# Shaping a nanobody against Rv3488

An arginine on a strand of the transcriptional regulator Rv3488 meets the starting nanobody with its charged tip, its long side chain and its backbone. Other arginines share that strand, and nearby helices complete the site.

Target sequence: MREFQRAAVRLHILHHAADNEVHGAWLTQELSRHGYRVSPGTLYPTLHRLEADGLLVSEQRVVDGRARRVYRATPAGRAALTEDRRALEELAREVLGGQSHTAGNGT

Starting nanobody: EVQLVESGGGLVQPGGSLTLSCAASGFSISFYDSAWYRQAPGKKRELVAGITYNGKPYYMDSVKGRFTISRDNAKNSVYLQMNSLRAEDTAVYYCATEGANPGASYGDGSTLWGQGTLVTVSS

The two are predicted to dock like this:
């Protein structure tokens, strides 16, 4: 996976886990809806790394007769999300601002 | 390649005991939640017991007090000790790990399954 896509996947995970409990199967479907083709073999190591870094916490649940691990953001994870949003906004302003389709920019 | 291989199934009398083993290869079992499921003929596969990646066991009501799940990280294996077996425990038992199937197609999901081991409880 390209480094930019890896960073975007991290942002999506933190974004969804900040306000809700999420599980891997749901995240796979949600990321696919946004055009990220993230296999379980990529997604689950990413979730484990974020938990090991203290940005997520998880708990085992039984959902529809299946054992599932659900994740949510920690306070550190929410702080990381805020920082990532600032970095994304700055990047978008610099990179996409020069490619704007506004009439004042393009003639 | 990653796989799970169950063993230890067999024929046992009611009230008897049996130990099932699940050996993992190609990945470390200690990083994943593991569980045992079972499927009796003509029935849906059902969760039996599980053990979290940090070593906490849990059990479905039908087996609580009779079954014990454990994990040995050095042997990369999960075990199910089954005591006080009953006829209704007759099933194929499957080991599963959530998220351990890195090469699955998008339609197969992230759970890695073993091929199963048959337990028959009969007098």
């Amino acid at each position: 996976m390209r480094e930019f896509q890896r960073a975007a996947v991290r942002l999506h995970i933190l974004h969804h886990a900040a306000d809700n409990e999420v599980h891997g199967a749901w995240l796979t479907q949600e990321l696919s809806r946004h055009g990220y083709r993230v296999s379980p073999g990529t997604l689950y190591p990413t979730l484990h790394r974020l938990e090991a870094d203290g940005l997520l916490v998880s708990e085992q649940r039984v959902v529809d007769g299946r054992a599932r691990r659900v994740y949510r953001a920690t306070p550190a994870g929410r702080a990381a999300l805020t920082e990532d949003r600032r970095a994304l906004e700055e990047l978008a302003r610099e990179v996409l601002g020069g490619q704007s389709h506004t009439a004042g920019n393009g003639t | 390649e990653v796989q799970l291989v169950e063993s230890g199934g067999g024929l046992v009398q009611p009230g008897g005991s049996l130990t099932l083993s699940c050996a993992a290869s190609g990945f470390s079992i200690s990083f994943y939640d593991s569980a045992w499921y079972r499927q009796a003929p003509g029935k849906k596969r059902e969760l039996v017991a599980g053990i979290t990646y940090n070593g906490k066991p849990y059990y479905m009501d039908s087996v609580k007090g009779r079954f014990t799940i454990s994990r040995d990280n050095a042997k990369n294996s999960v075990y199910l000790q089954m005591n006080s077996l009953r006829a209704e425990d007759t099933a194929v038992y499957y080991c599963a790990t959530e998220g351990a199937n890195p090469g699955a197609s998008y339609g197969d999901g992230s759970t890695l399954w073993g091929q199963g081991t048959l337990v028959t409880v009969s007098s």

All structures and outcomes here are computed rather than measured, with each substitution's effect inferred from a modelled interface. Each mutant is compared with the baseline, the best design so far. Numbering is sequential along each chain and follows no antibody scheme.

## The loops facing the strands

The first mutant is Y58->F + G109->A. In the binder's CDR2, Y58 lies against target Q60 and hydrogen-bonds to it, while G109 in CDR3 has no stable contact. The pair is expected to hurt. No reliable pose emerges; the missing hydroxyl may matter, but so may the added methyl group.

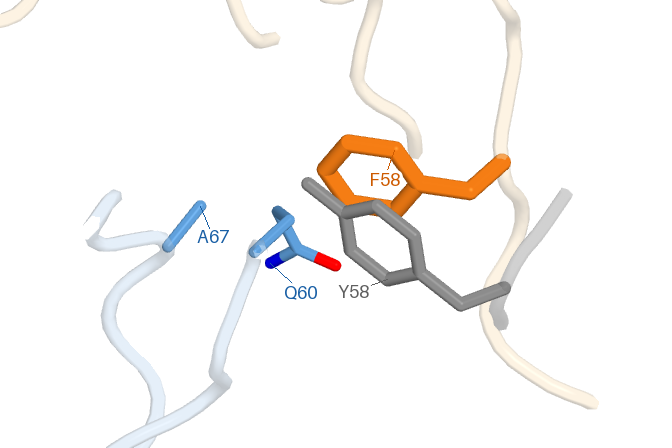
Y58->F near target Q60 and A67, with the old side chain gray, the new one orange and target residues blue. Only one of the repeated predictions is pictured each time, with dashes for its possible hydrogen bonds; the discussion ignores those that don't recur across predictions.

D33->E + G99->R changes the CDR1 aspartate that packs and forms a salt bridge with that central arginine, target R69, and a CDR3 glycine that grazes target Y44. Predicted binding is far worse, and the placement is uncertain. Glutamate keeps the charge, so its extra length or the new arginine may be responsible.

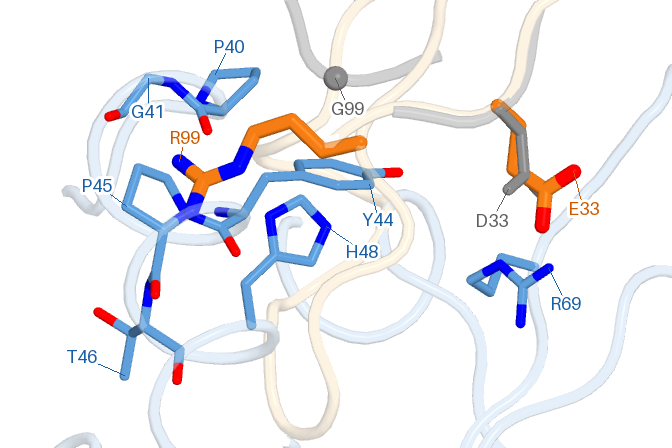
D33->E + G99->R laid onto the baseline pose near target Y44 and R69.

In CDR3, E98 rests against target R68 and hydrogen-bonds to the backbone of R69. E98->Y + G109->I replaces it along with the noncontacting glycine, and is expected to hurt badly. The new contacts are unresolved, though trading an acid for bulk beside arginines is plausibly costly.

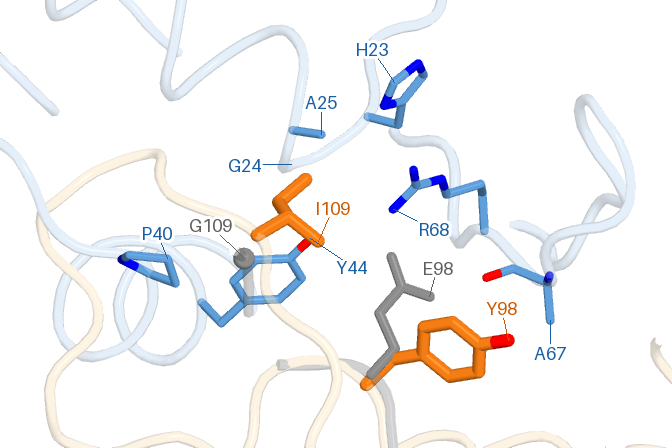
E98->Y + G109->I laid onto the baseline pose near target A25, Y44 and R68.

## The helical edge

F31->Y + N101->D alters a CDR1 ring that brushes target H48 and a CDR3 asparagine with no lasting contact. This mutant is predicted to bind better and becomes the baseline. Y31 settles against target P45, while D101 just reaches target P40. Aromatic rings often pack well on proline, and an acid may suit this basic site, so either could contribute.

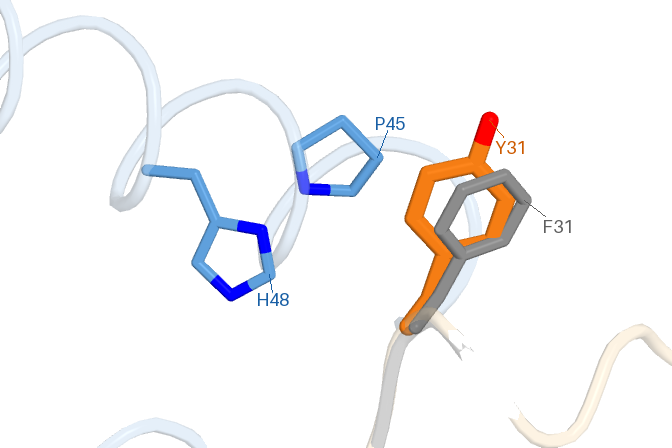
F31->Y near target P45 and H48, with the old binder laid onto the new pose.

## CDR2, CDR3 and the strand surface

D33->Q + Y58->T neutralizes the partner of target R69 and shortens Y58, which in this baseline simply leans on target Q60. Together they are expected to hurt greatly. No dependable pose is found, and the loss could reflect the missing charge, the missing ring or both.

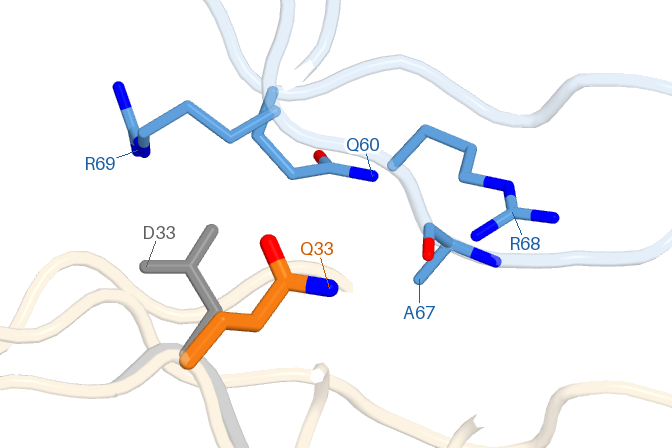
D33->Q laid onto the baseline pose near target Q60 and R69.

Y58->N + D108->Y takes the ring away from target Q60 and replaces a CDR3 acid that skims target R68. The mutant is predicted to bind far worse. Its placement is too uncertain for contacts to explain why.

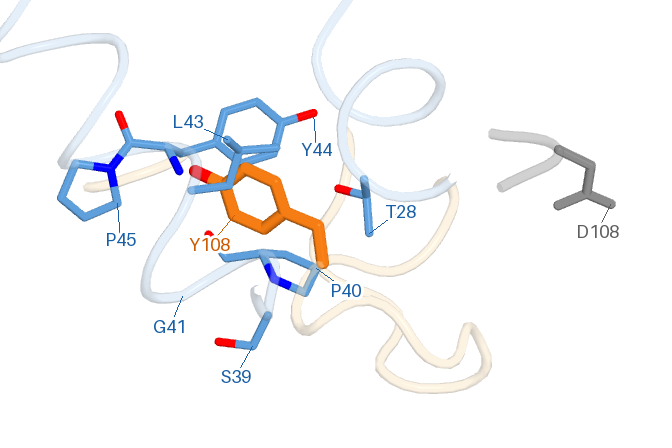
D108->Y laid onto the baseline pose near target P40, G41 and Y44.

Next comes G99->E + T111->N, both in CDR3. G99 lightly touches target P40 and Y44, and T111 hydrogen-bonds to target R66. The prediction is worse binding. E99 packs against target G24, A25 and Y44, hydrogen-bonding to Y44 and the A25 backbone, while N111 bonds to target R68 instead of R66. Added contacts need not help: partly burying a charge or leaving R66 may outweigh them.

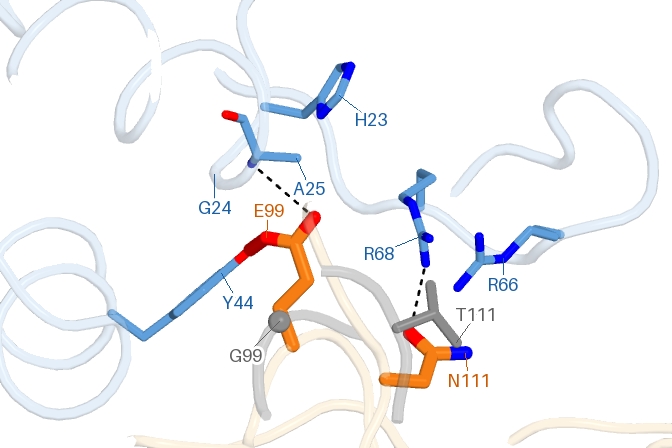
G99->E + T111->N among target A25, Y44, R66 and R68.

G107->F + T111->Q changes a CDR3 glycine without a regular partner and the threonine bonded to target R66. It is expected to hurt, and gives no clear binding mode. Glutamine may fit poorly, or the loop may need glycine's flexibility.

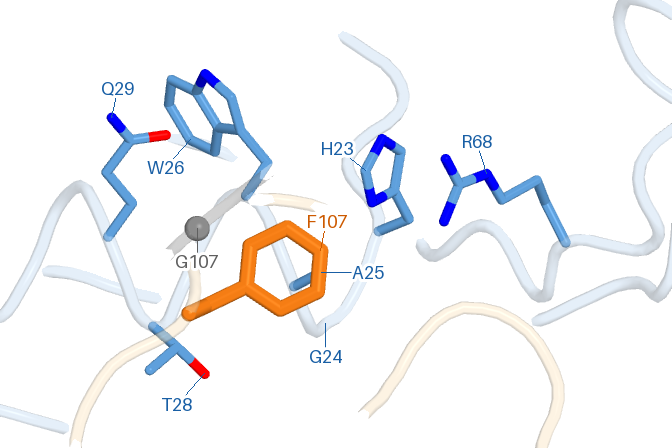
G107->F laid onto the baseline pose near target A25, W26 and Q29.

Y58->L, on its own, swaps the ring against target Q60 for a branched hydrocarbon. Binding is predicted to be worse. L58 still meets Q60, but binder E98 gives up its R68 packing and R69 backbone bond for a salt bridge with target R66. The tyrosine may therefore help position the binder along the strands.

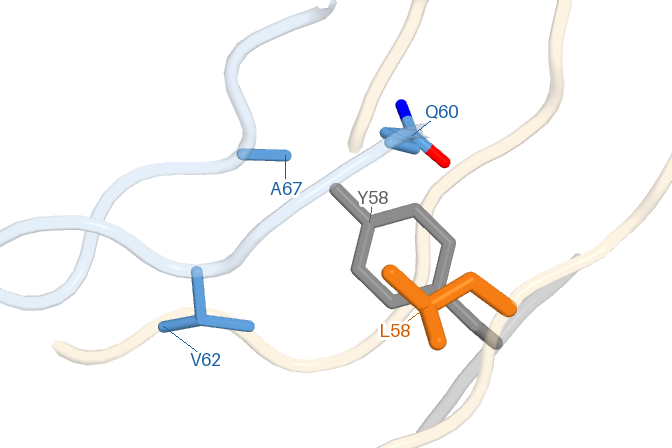
Y58->L beside target Q60, V62 and A67.

Y58->N now appears alone, replacing the same ring at target Q60 with a small amide. It is expected to hurt severely, and leaves the pose unsettled, perhaps through lost packing surface. This substitution could by itself account for the earlier result with D108->Y.

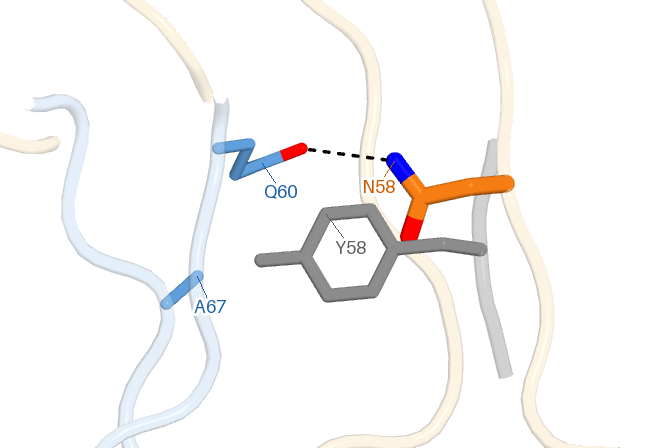
Y58->N beside target Q60 and A67.

E98->L removes the acid that contacts target R68 and the R69 backbone. The mutant is predicted to bind worse. Its contacts cannot be assigned, but leucine's side chain offers neither charge nor hydrogen bonding, a likely drawback here.

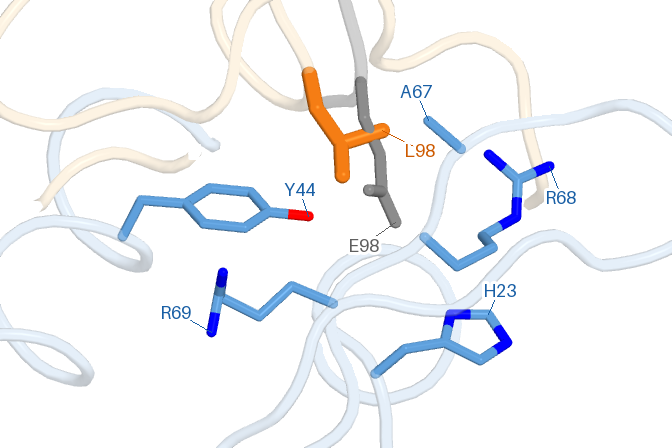
E98->L near target Y44, R68 and R69.

In Y58->K + D101->Q, the old residues lie against target Q60 and at the fringe of target P40, respectively. Much worse binding is predicted, with no trustworthy pose. Lysine brings positive charge toward an already basic surface while an acid disappears, which may compound the loss of the ring.

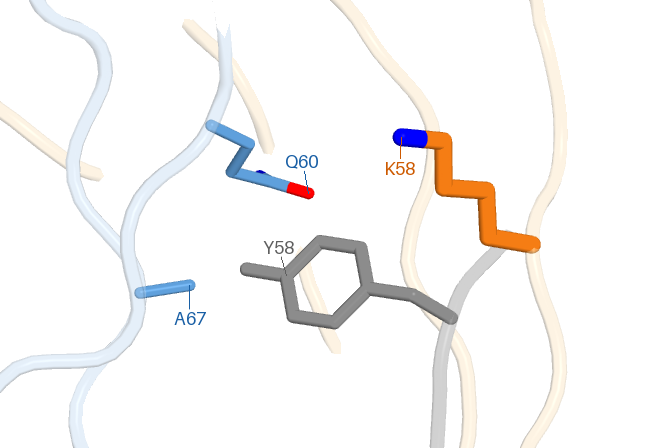
Y58->K beside target Q60 and A67.

Y58->H + G107->D offers target Q60 a smaller, more polar ring and replaces a glycine that makes no steady contact. The combination is expected to hurt substantially, and its geometry is unclear. Histidine may be a poor stand-in for tyrosine, although the aspartate could share the blame.

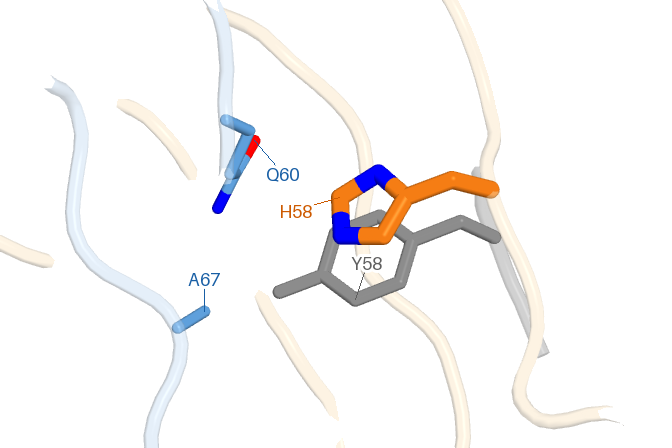
Y58->H beside target Q60 and A67.

T111->D puts an acid in place of the threonine hydrogen-bonded to target R66. Predicted to bind far better, this mutant becomes the baseline. D111 forms salt bridges with target R66 and R68, and binder E98 gains packing against target R69. Charge pairing is the likely reason. That fits the lack of gain with neutral asparagine and glutamine here, though each came with another substitution.

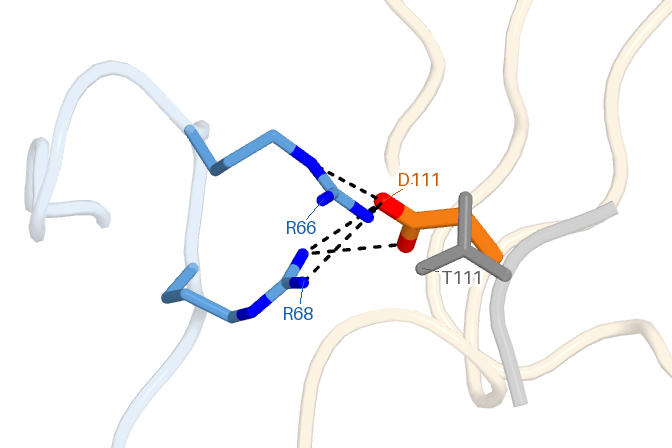
T111->D with target R66 and R68.

## CDR1 and CDR2, from helix to strand

S28->T + Y32->F lies within CDR1. S28 has no persistent contact, while Y32 packs against target P40 and Y44 and hydrogen-bonds to the backbone of P40 and G41. The pair is expected to help and is carried forward. F32 keeps the packing without those bonds, binder Y31 gains contact with target G41, and binder T52 leaves target R69. Dropping the hydroxyl may let the loop sit more snugly, though T28, still without a partner, could act indirectly.

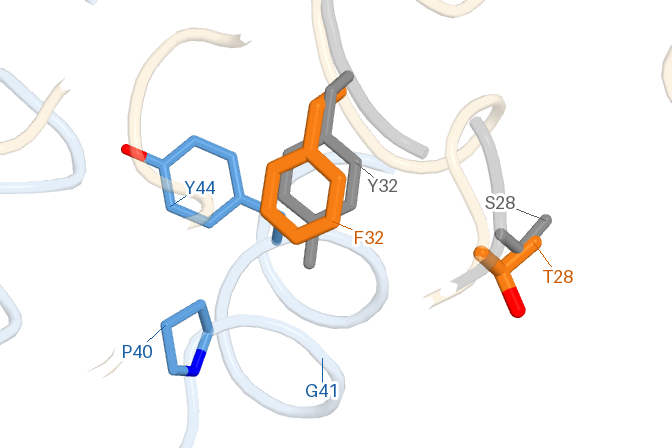
S28->T + Y32->F with target P40, G41 and Y44.

Y58->Q + S105->N changes the ring resting on target Q60 and a CDR3 serine that grazes target Q29. Predicted binding is worse. Q58 hydrogen-bonds to Q60, and N105 still only brushes Q29. Binder D33 and S110 gain hydrogen bonds to target Q60 and R68, respectively, but framework L47 loses target V62. The polar gains apparently do not repay the lost packing.

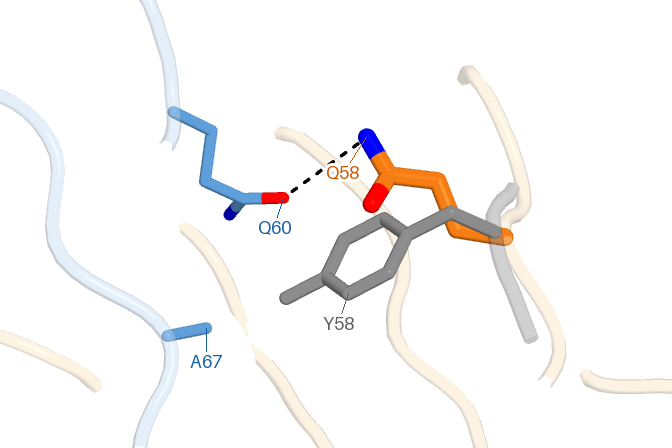
Y58->Q beside target Q60 and A67.

D33->L replaces the salt-bridge partner of target R69 with a nonpolar side chain of similar shape. It is expected to hurt a great deal. L33 packs against target A67, R68 and R69, and binder T52 meets target Q60 and R69, while binder Y31 and E98 lose their packing on G41 and R69, respectively. Extra packing seems unable to replace the salt bridge.

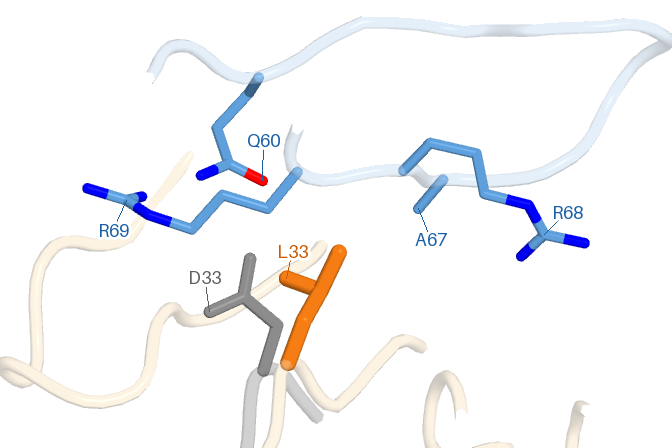
D33->L among target Q60, A67, R68 and R69.

## The whole interface

The best design carries S28->T + F31->Y + Y32->F + N101->D + T111->D. It is predicted to bind far better than the start, with a confidently modelled interface.

Final nanobody: EVQLVESGGGLVQPGGSLTLSCAASGFTISYFDSAWYRQAPGKKRELVAGITYNGKPYYMDSVKGRFTISRDNAKNSVYLQMNSLRAEDTAVYYCATEGADPGASYGDGSDLWGQGTLVTVSS

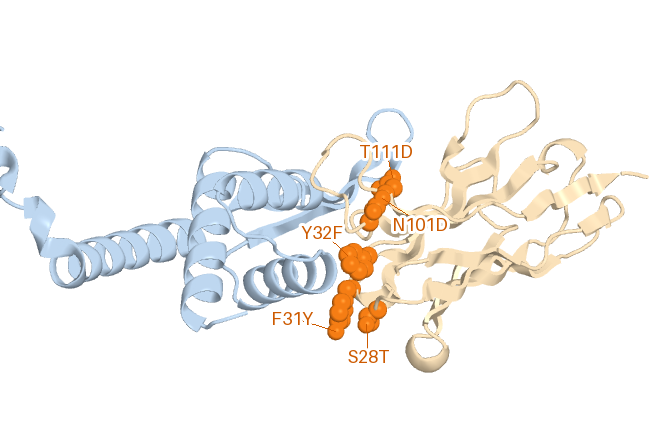
The final complex, with the target pale blue, the binder pale orange and side chains that differ from the start as orange spheres.

The predictions favor acids facing the target's arginine strand: D33 at R69, E98 along R68 and R69, and D111 pairing with R66 and R68. They also favor aromatic packing, with binder Y58 against target Q60 and, on evidence from paired substitutions, Y31 and F32 against target P40, G41, Y44 and P45. Binder Y37, L47 and Y53 add contacts around target R66, V62 and E51, respectively, but are never varied.

The changes to avoid are neutral residues at binder positions 33, 98 and 111, and replacement of Y58, where every mutant tried is predicted to bind worse. Mutants that replace CDR3 glycines also fare poorly, though always with a second substitution. Overall, the predictions reward well-placed negative charges and rings more than additional contacts.